Mutating a minibinder against a RelE/ParE family toxin

Target, a type II toxin-antitoxin system RelE/ParE family toxin from Bacillota: MAKYRICYTRDAVDDLDSIFDYISEDNRIAAANMLERIENSILKLAGNPRMGSVLPANDLSLVEPGYRRIVVNPYLIFYRIGKDEIFISRILHCRQDWMNLLFETGFENV

Starting binder, 85 residues: SKEELKNEMVSQMKEKGMSQELIDIFIKSFREWSEYFENIIKELKEQGPEEFSEEDEKRLNLIFVLIMTKIFNQLVPKHEKLKAQ

Here is the predicted structure of the unmutated complex.
Amino acid sequence: MAKYRICYTRDAVDDLDSIFDYISEDNRIAAANMLERIENSILKLAGNPRMGSVLPANDLSLVEPGYRRIVVNPYLIFYRIGKDEIFISRILHCRQDWMNLLFETGFENV
Amino acid sequence: SKEELKNEMVSQMKEKGMSQELIDIFIKSFREWSEYFENIIKELKEQGPEEFSEEDEKRLNLIFVLIMTKIFNQLVPKHEKLKAQ
């Protein structure tokens, strides 16, 4: 019955602000509804922290171990589980280059 | 298709003389990421297929390809470094 405290990173707060602003340009009620959906899904993590899918991790260090993801269409919510906390790392649209945004590696593919 | 992409990349690794151990690491990563992206697409469609377009799906598949390309490029330098020893 342990409940985890939800902690947003600065980047995740900025992501929420950007989502609200973007949708609000067209429909402020839809923007509020979307944030409510996102926040409600995040709150469920406090009682069920392992509900999100674990990102693949390997020896190649593209992804830090332990990152998890839940979906609130069309957004992906990336988080990690600490001792008593859930750290919301990013909230990104599924079509964004979220691997580079989440795990900026300085990777020069060419 | 994903299977064709995997086979093509594995063929290139074999042509470069890479060890089966490194090739197996790539194949495992390919399978894990492929399943992960299939699950993302499934979850998005289940929540609202009208809000998830075919272009969103194509974009996710491109991101998958970019990840596998990064992994391939990371393995190639490891092989070249070991071979130079």

The binder docks through helices 2 and 3 and the loop between them. Helix 2 runs across target L55, P56, R69, V71 and N73, while helix 3 covers target C94, R95, W98 and M99 and reaches target L60 and L62. Much of this site is hydrophobic, with the arginines offering partners for acidic side chains. Structures and outcomes here are computed, not measured, so read every effect on binding as a prediction. Each mutant is made from the current lead, the best binder so far, and compared with it.

1. K78->Y is predicted to be harmless, with no real gain. The lysine, in helix 4, only grazes target L60, and the tyrosine finds no lasting partner, which suggests a peripheral position. The starting binder remains the current lead.

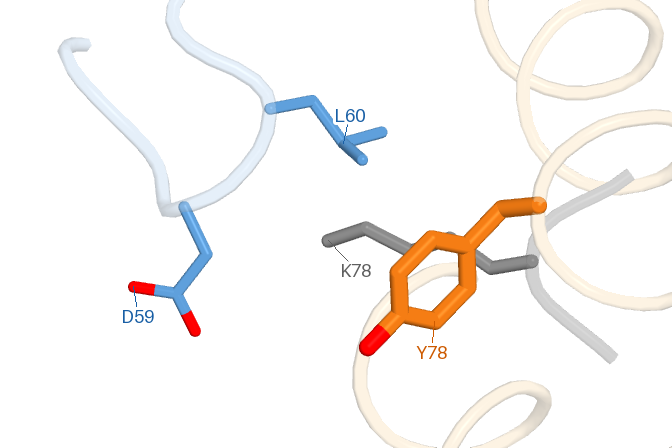
K78->Y near target D59 and L60, with the old side chain gray, the new one orange and target residues blue. Dashes in these pictures mark polar contacts in a single prediction; the discussion ignores those that don't recur across predictions.

2. F37->W/E43->R is a large predicted loss. In helix 2 of the current lead, F37 rests on target W98, while E43 forms a salt bridge with target R69 and touches target V71. The mutant cannot be placed reliably. Putting arginine opposite arginine is a plausible cause, though the bulkier tryptophan may contribute.

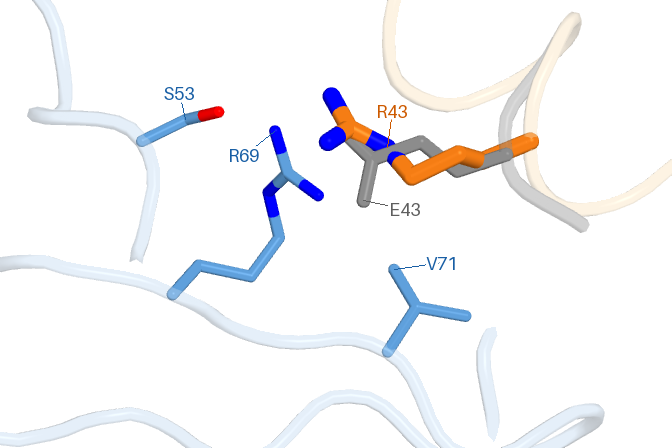
E43->R laid onto the earlier design's pose, with target S53, R69 and V71.

3. F37->N/D56->T is expected to make little difference and is not kept. N37 gives up the contact with target W98. In helix 3, T56 trades the salt bridge to target R95 for a hydrogen bond and packing. Some packing fades elsewhere, while binder N39 gains a hydrogen bond to target S53, so the changes may offset one another.

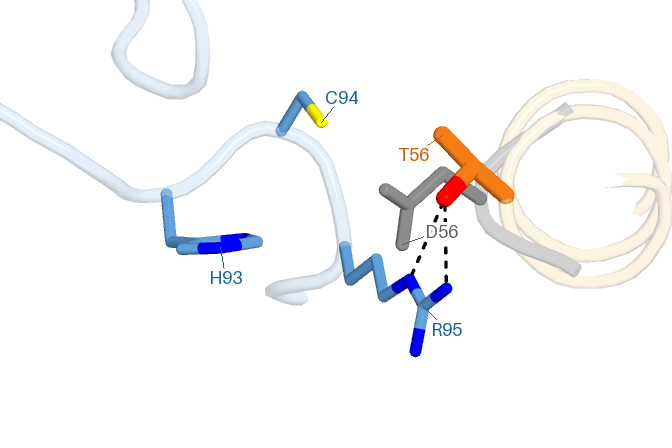
D56->T beside target H93, C94 and R95.

4. L44->M/E51->L is expected to help and becomes the current lead. In helix 2, methionine keeps leucine's contacts with target V71, N73, P74 and C94 and also reaches target L76. In the loop, L51 makes only glancing contacts, as the glutamate does, but these now include target M34 and P74. Either mutation could be improving the hydrophobic fit.

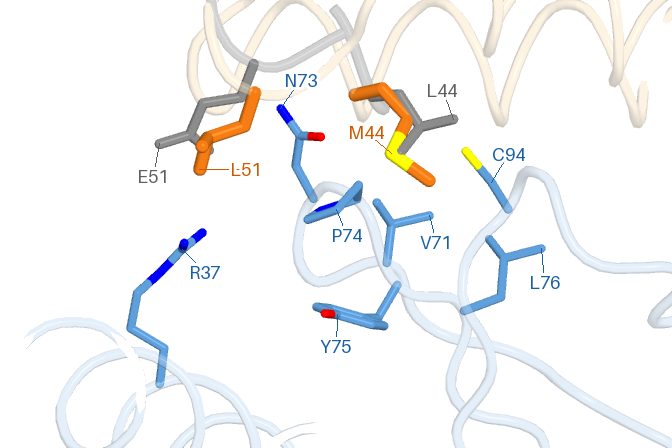
L44->M/E51->L among target R37, V71, N73, P74, L76 and C94.

5. W33->V/K70->D is predicted to be very harmful. Binder W33 lies against target L55, P56 and M99, and binder K70 against target L62 and F107. The mutant has no dependable docking position. Both replacements are much shorter, so lost packing is a likely explanation, but their effects cannot be separated.

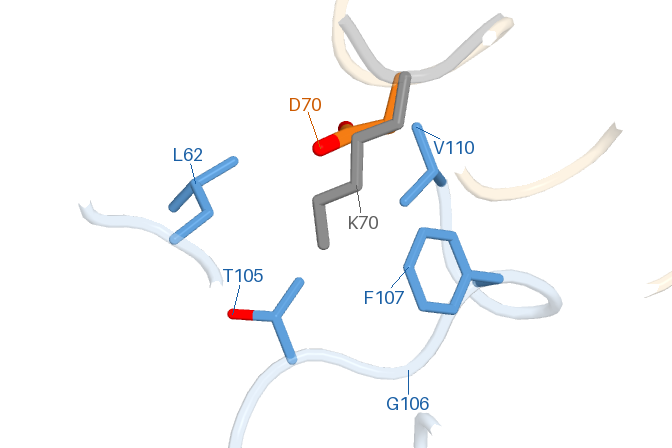
K70->D superimposed on the earlier design's pose, near target L62, T105 and F107.

6. M44->S is expected to hurt badly. Methionine covers the patch around target V71, P74, L76 and C94, and with serine no convincing bound arrangement emerges. This single mutation suggests that a small polar group cannot replace hydrophobic bulk here.

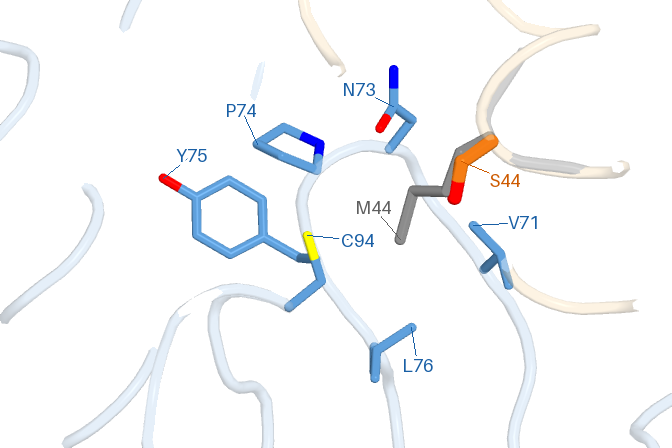
M44->S facing target V71, N73, P74, L76 and C94.

7. M44->I/L66->Q gives a predicted gain, and both mutations carry forward. Isoleucine touches less of the patch than methionine, just target N73 and C94, while binder L51 now settles against target P74. In helix 3, L66 has no stable partner and Q66 only brushes target D97. These contacts do not clearly explain the gain.

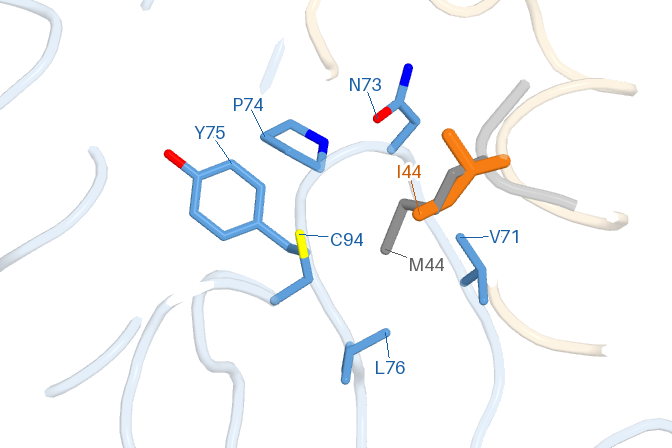
M44->I with target V71, N73, P74, L76 and C94.

8. L51->Q/D56->E is predicted to be harmful. Q51 loses the packing against target P74. E56 keeps its charge and lies along target H93, C94 and R95, but the salt bridge is gone, perhaps because the longer side chain misplaces the carboxylate. Binder I40 also leaves target L76. Either mutation could be responsible.

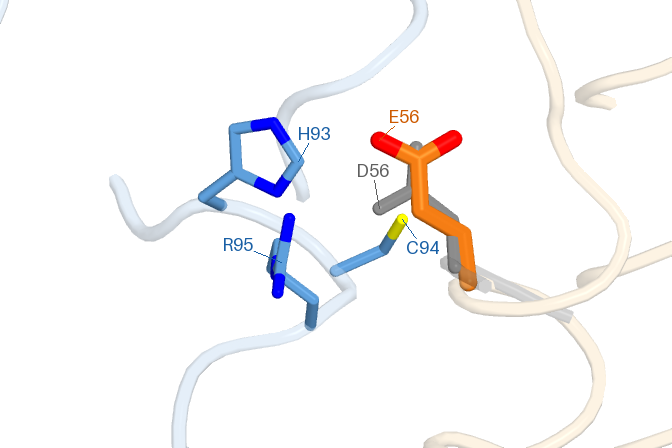
D56->E next to target H93, C94 and R95.

9. Y36->F is predicted to be helpful and joins the current lead. Removing the hydroxyl from this helix 2 residue costs a hydrogen bond to target R69, yet the ring still meets target L55, P56 and R69 and adds target V54. Binder I40 loses touch with target W98. The ring's fit apparently matters more than the hydrogen bond, which may not repay the cost of taking a hydroxyl out of water.

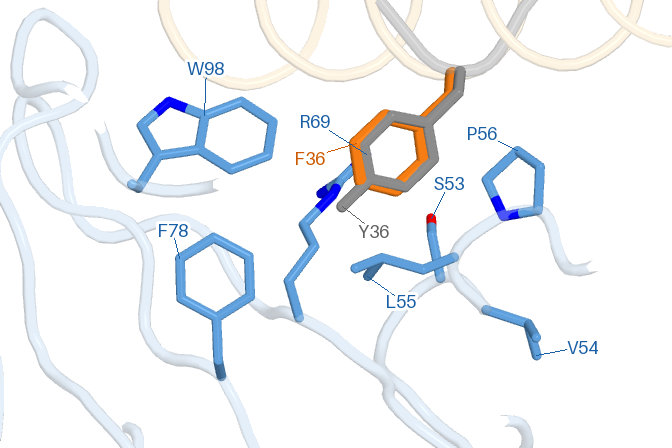
Y36->F among target V54, L55, P56, R69 and W98.

10. F36->L/N39->D comes out as a predicted loss. Leucine holds on to target L55, P56 and R69 but misses target V54. Binder position 39 only skims target R69 with either side chain, so the new acid gains no salt bridge. Losing the ring is the more visible explanation, though it is not tested alone.

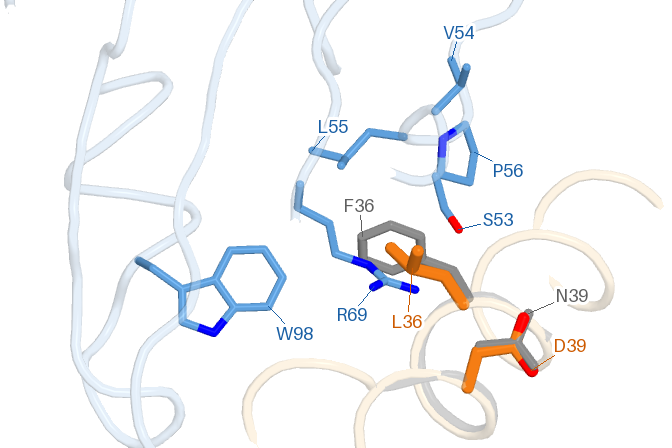
F36->L/N39->D near target V54, L55, P56 and R69.

11. I63->Y is expected to neither help nor hurt, so isoleucine stays. From helix 3, I63 leans on target W98. Tyrosine spreads across target D97, W98 and M99, hydrogen bonding to the aspartate and to the backbone of the other two. The extra contacts bring no predicted advantage, possibly because burying polar groups offsets them.

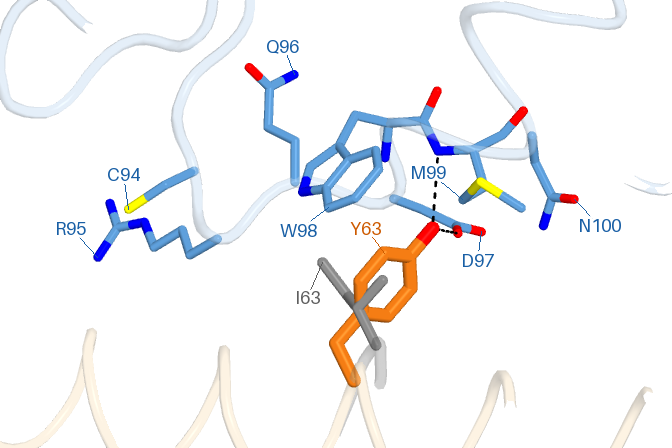
I63->Y alongside target D97, W98 and M99.

12. Q47->A is expected to hurt. At the end of helix 2, glutamine nestles against target V71 and N73 and hydrogen bonds to their backbone. Alanine makes no lasting contact, so the amide and its reach probably help anchor this end of the helix.

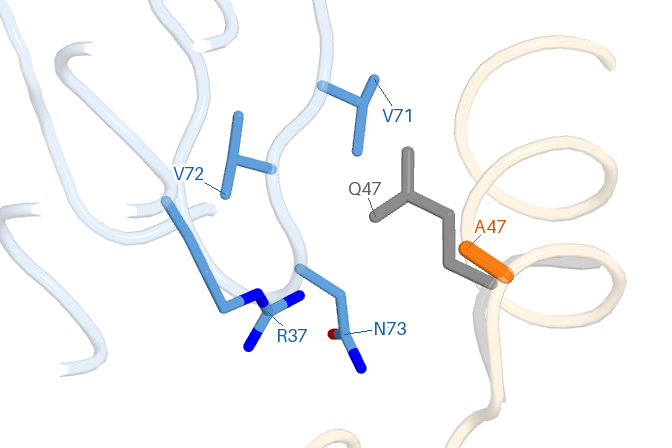
Q47->A beside target R37, V71, V72 and N73.

13. G48->M/L51->N brings a large predicted loss. M48 retains the backbone hydrogen bond to target N73, but N51 drops the contact with target P74, as Q51 does. The binder loop may also need glycine's backbone freedom, although the contacts alone do not explain the size of the loss.

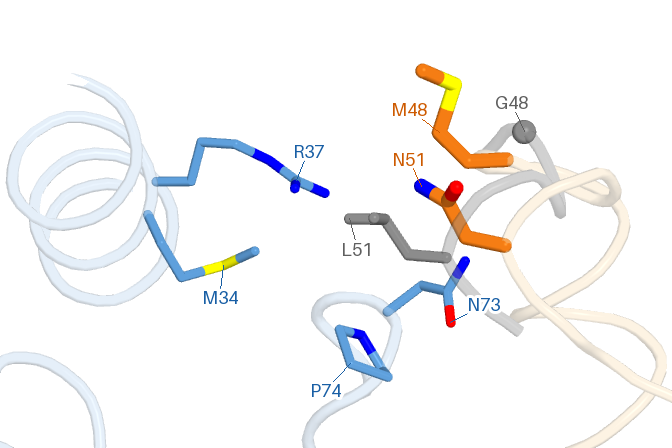
G48->M/L51->N with target M34, R37, N73 and P74.

14. F36->D/G48->E is predicted to be harmful. D36 gains a salt bridge to target R69, and E48 gains one to target R37. However, position 36 no longer covers target V54 and L55, binder E43 loses its own bridge to target R69, and binder S29 loses its hydrogen bond to target N58. The new charge pairs seem a poor exchange for what they displace.

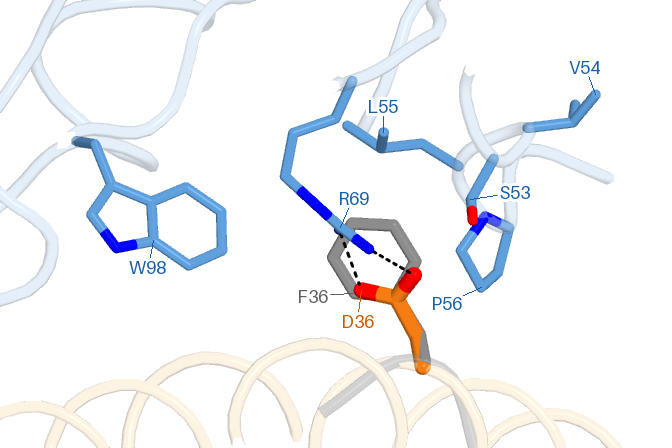
F36->D facing target V54, L55, P56 and R69.

15. For E32->Y/I63->E, the result is a predicted loss. Binder position 32 touches target P56 either way. E63 contacts target W98 and M99 and hydrogen bonds to the latter's backbone, but it also brings negative charge close to target D97. That repulsion is a reasonable suspect, although the tyrosine cannot be cleared.

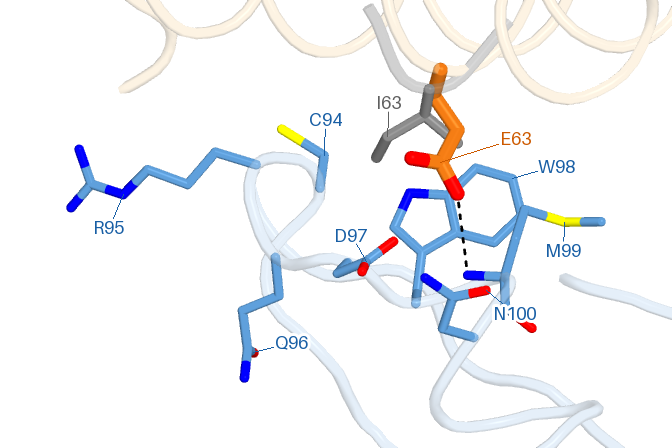
I63->E near target D97, W98 and M99.

16. E32->V is predicted to be harmless but no better, and is not kept. Valine sits against target P56 just as glutamate does, suggesting that this helix 2 contact does not depend on charge. Binder R59 comes near the like charge of target R95 without an evident net cost.

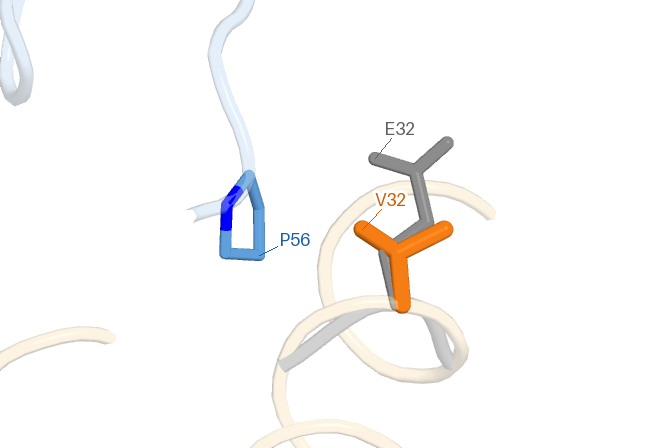
E32->V beside target P56.

17. L60->Y is expected to hurt. In helix 3, binder L60 fits against target C94 and W98. Tyrosine keeps both partners and adds hydrogen bonds to them, but packing shifts elsewhere. Binder I40 and I44 pick up contacts, while I63 loses target W98, F36 loses target V54 and I44 loses target N73. The larger side chain may be disturbing the surrounding fit.

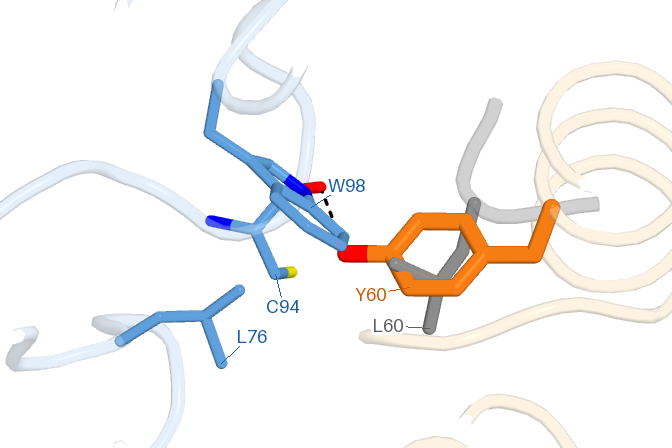
Binder L60->Y with target L76, C94 and W98.

The best design is mutant 9, which carries Y36->F/L44->I/E51->L/L66->Q and is a large predicted gain over the start, with a confidently modelled interface.

Its sequence: SKEELKNEMVSQMKEKGMSQELIDIFIKSFREWSEFFENIIKEIKEQGPELFSEEDEKRLNLIFVQIMTKIFNQLVPKHEKLKAQ

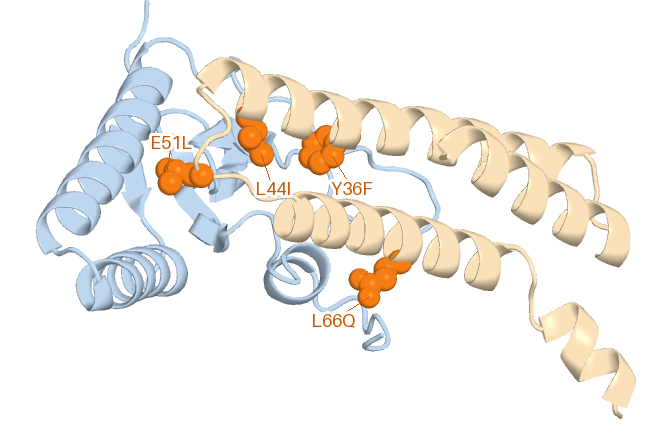
The whole final complex, with the target pale blue, the binder pale orange and side chains that differ from the start as orange spheres.

For this target, the predictions favor hydrophobic packing supported by a few well-placed polar groups. The clearest evidence, from single mutations, supports phenylalanine at binder position 36 against target V54 to P56, a sizeable hydrophobic residue at 44, glutamine at 47 to reach the target backbone, and leucine over tyrosine at 60 beside target W98. Paired mutations give less direct support for keeping binder W33, K70, G48 and L51, along with E43 and D56 opposite target R69 and R95.

Binder positions 32 and 78 appear more forgiving, and 63 accepts isoleucine or tyrosine. The predictions argue against a small polar residue at 44 and, more tentatively, against positive charge facing target R69 or negative charge beside target D97. They also disfavor adding hydrogen bonds or salt bridges at the expense of existing packing.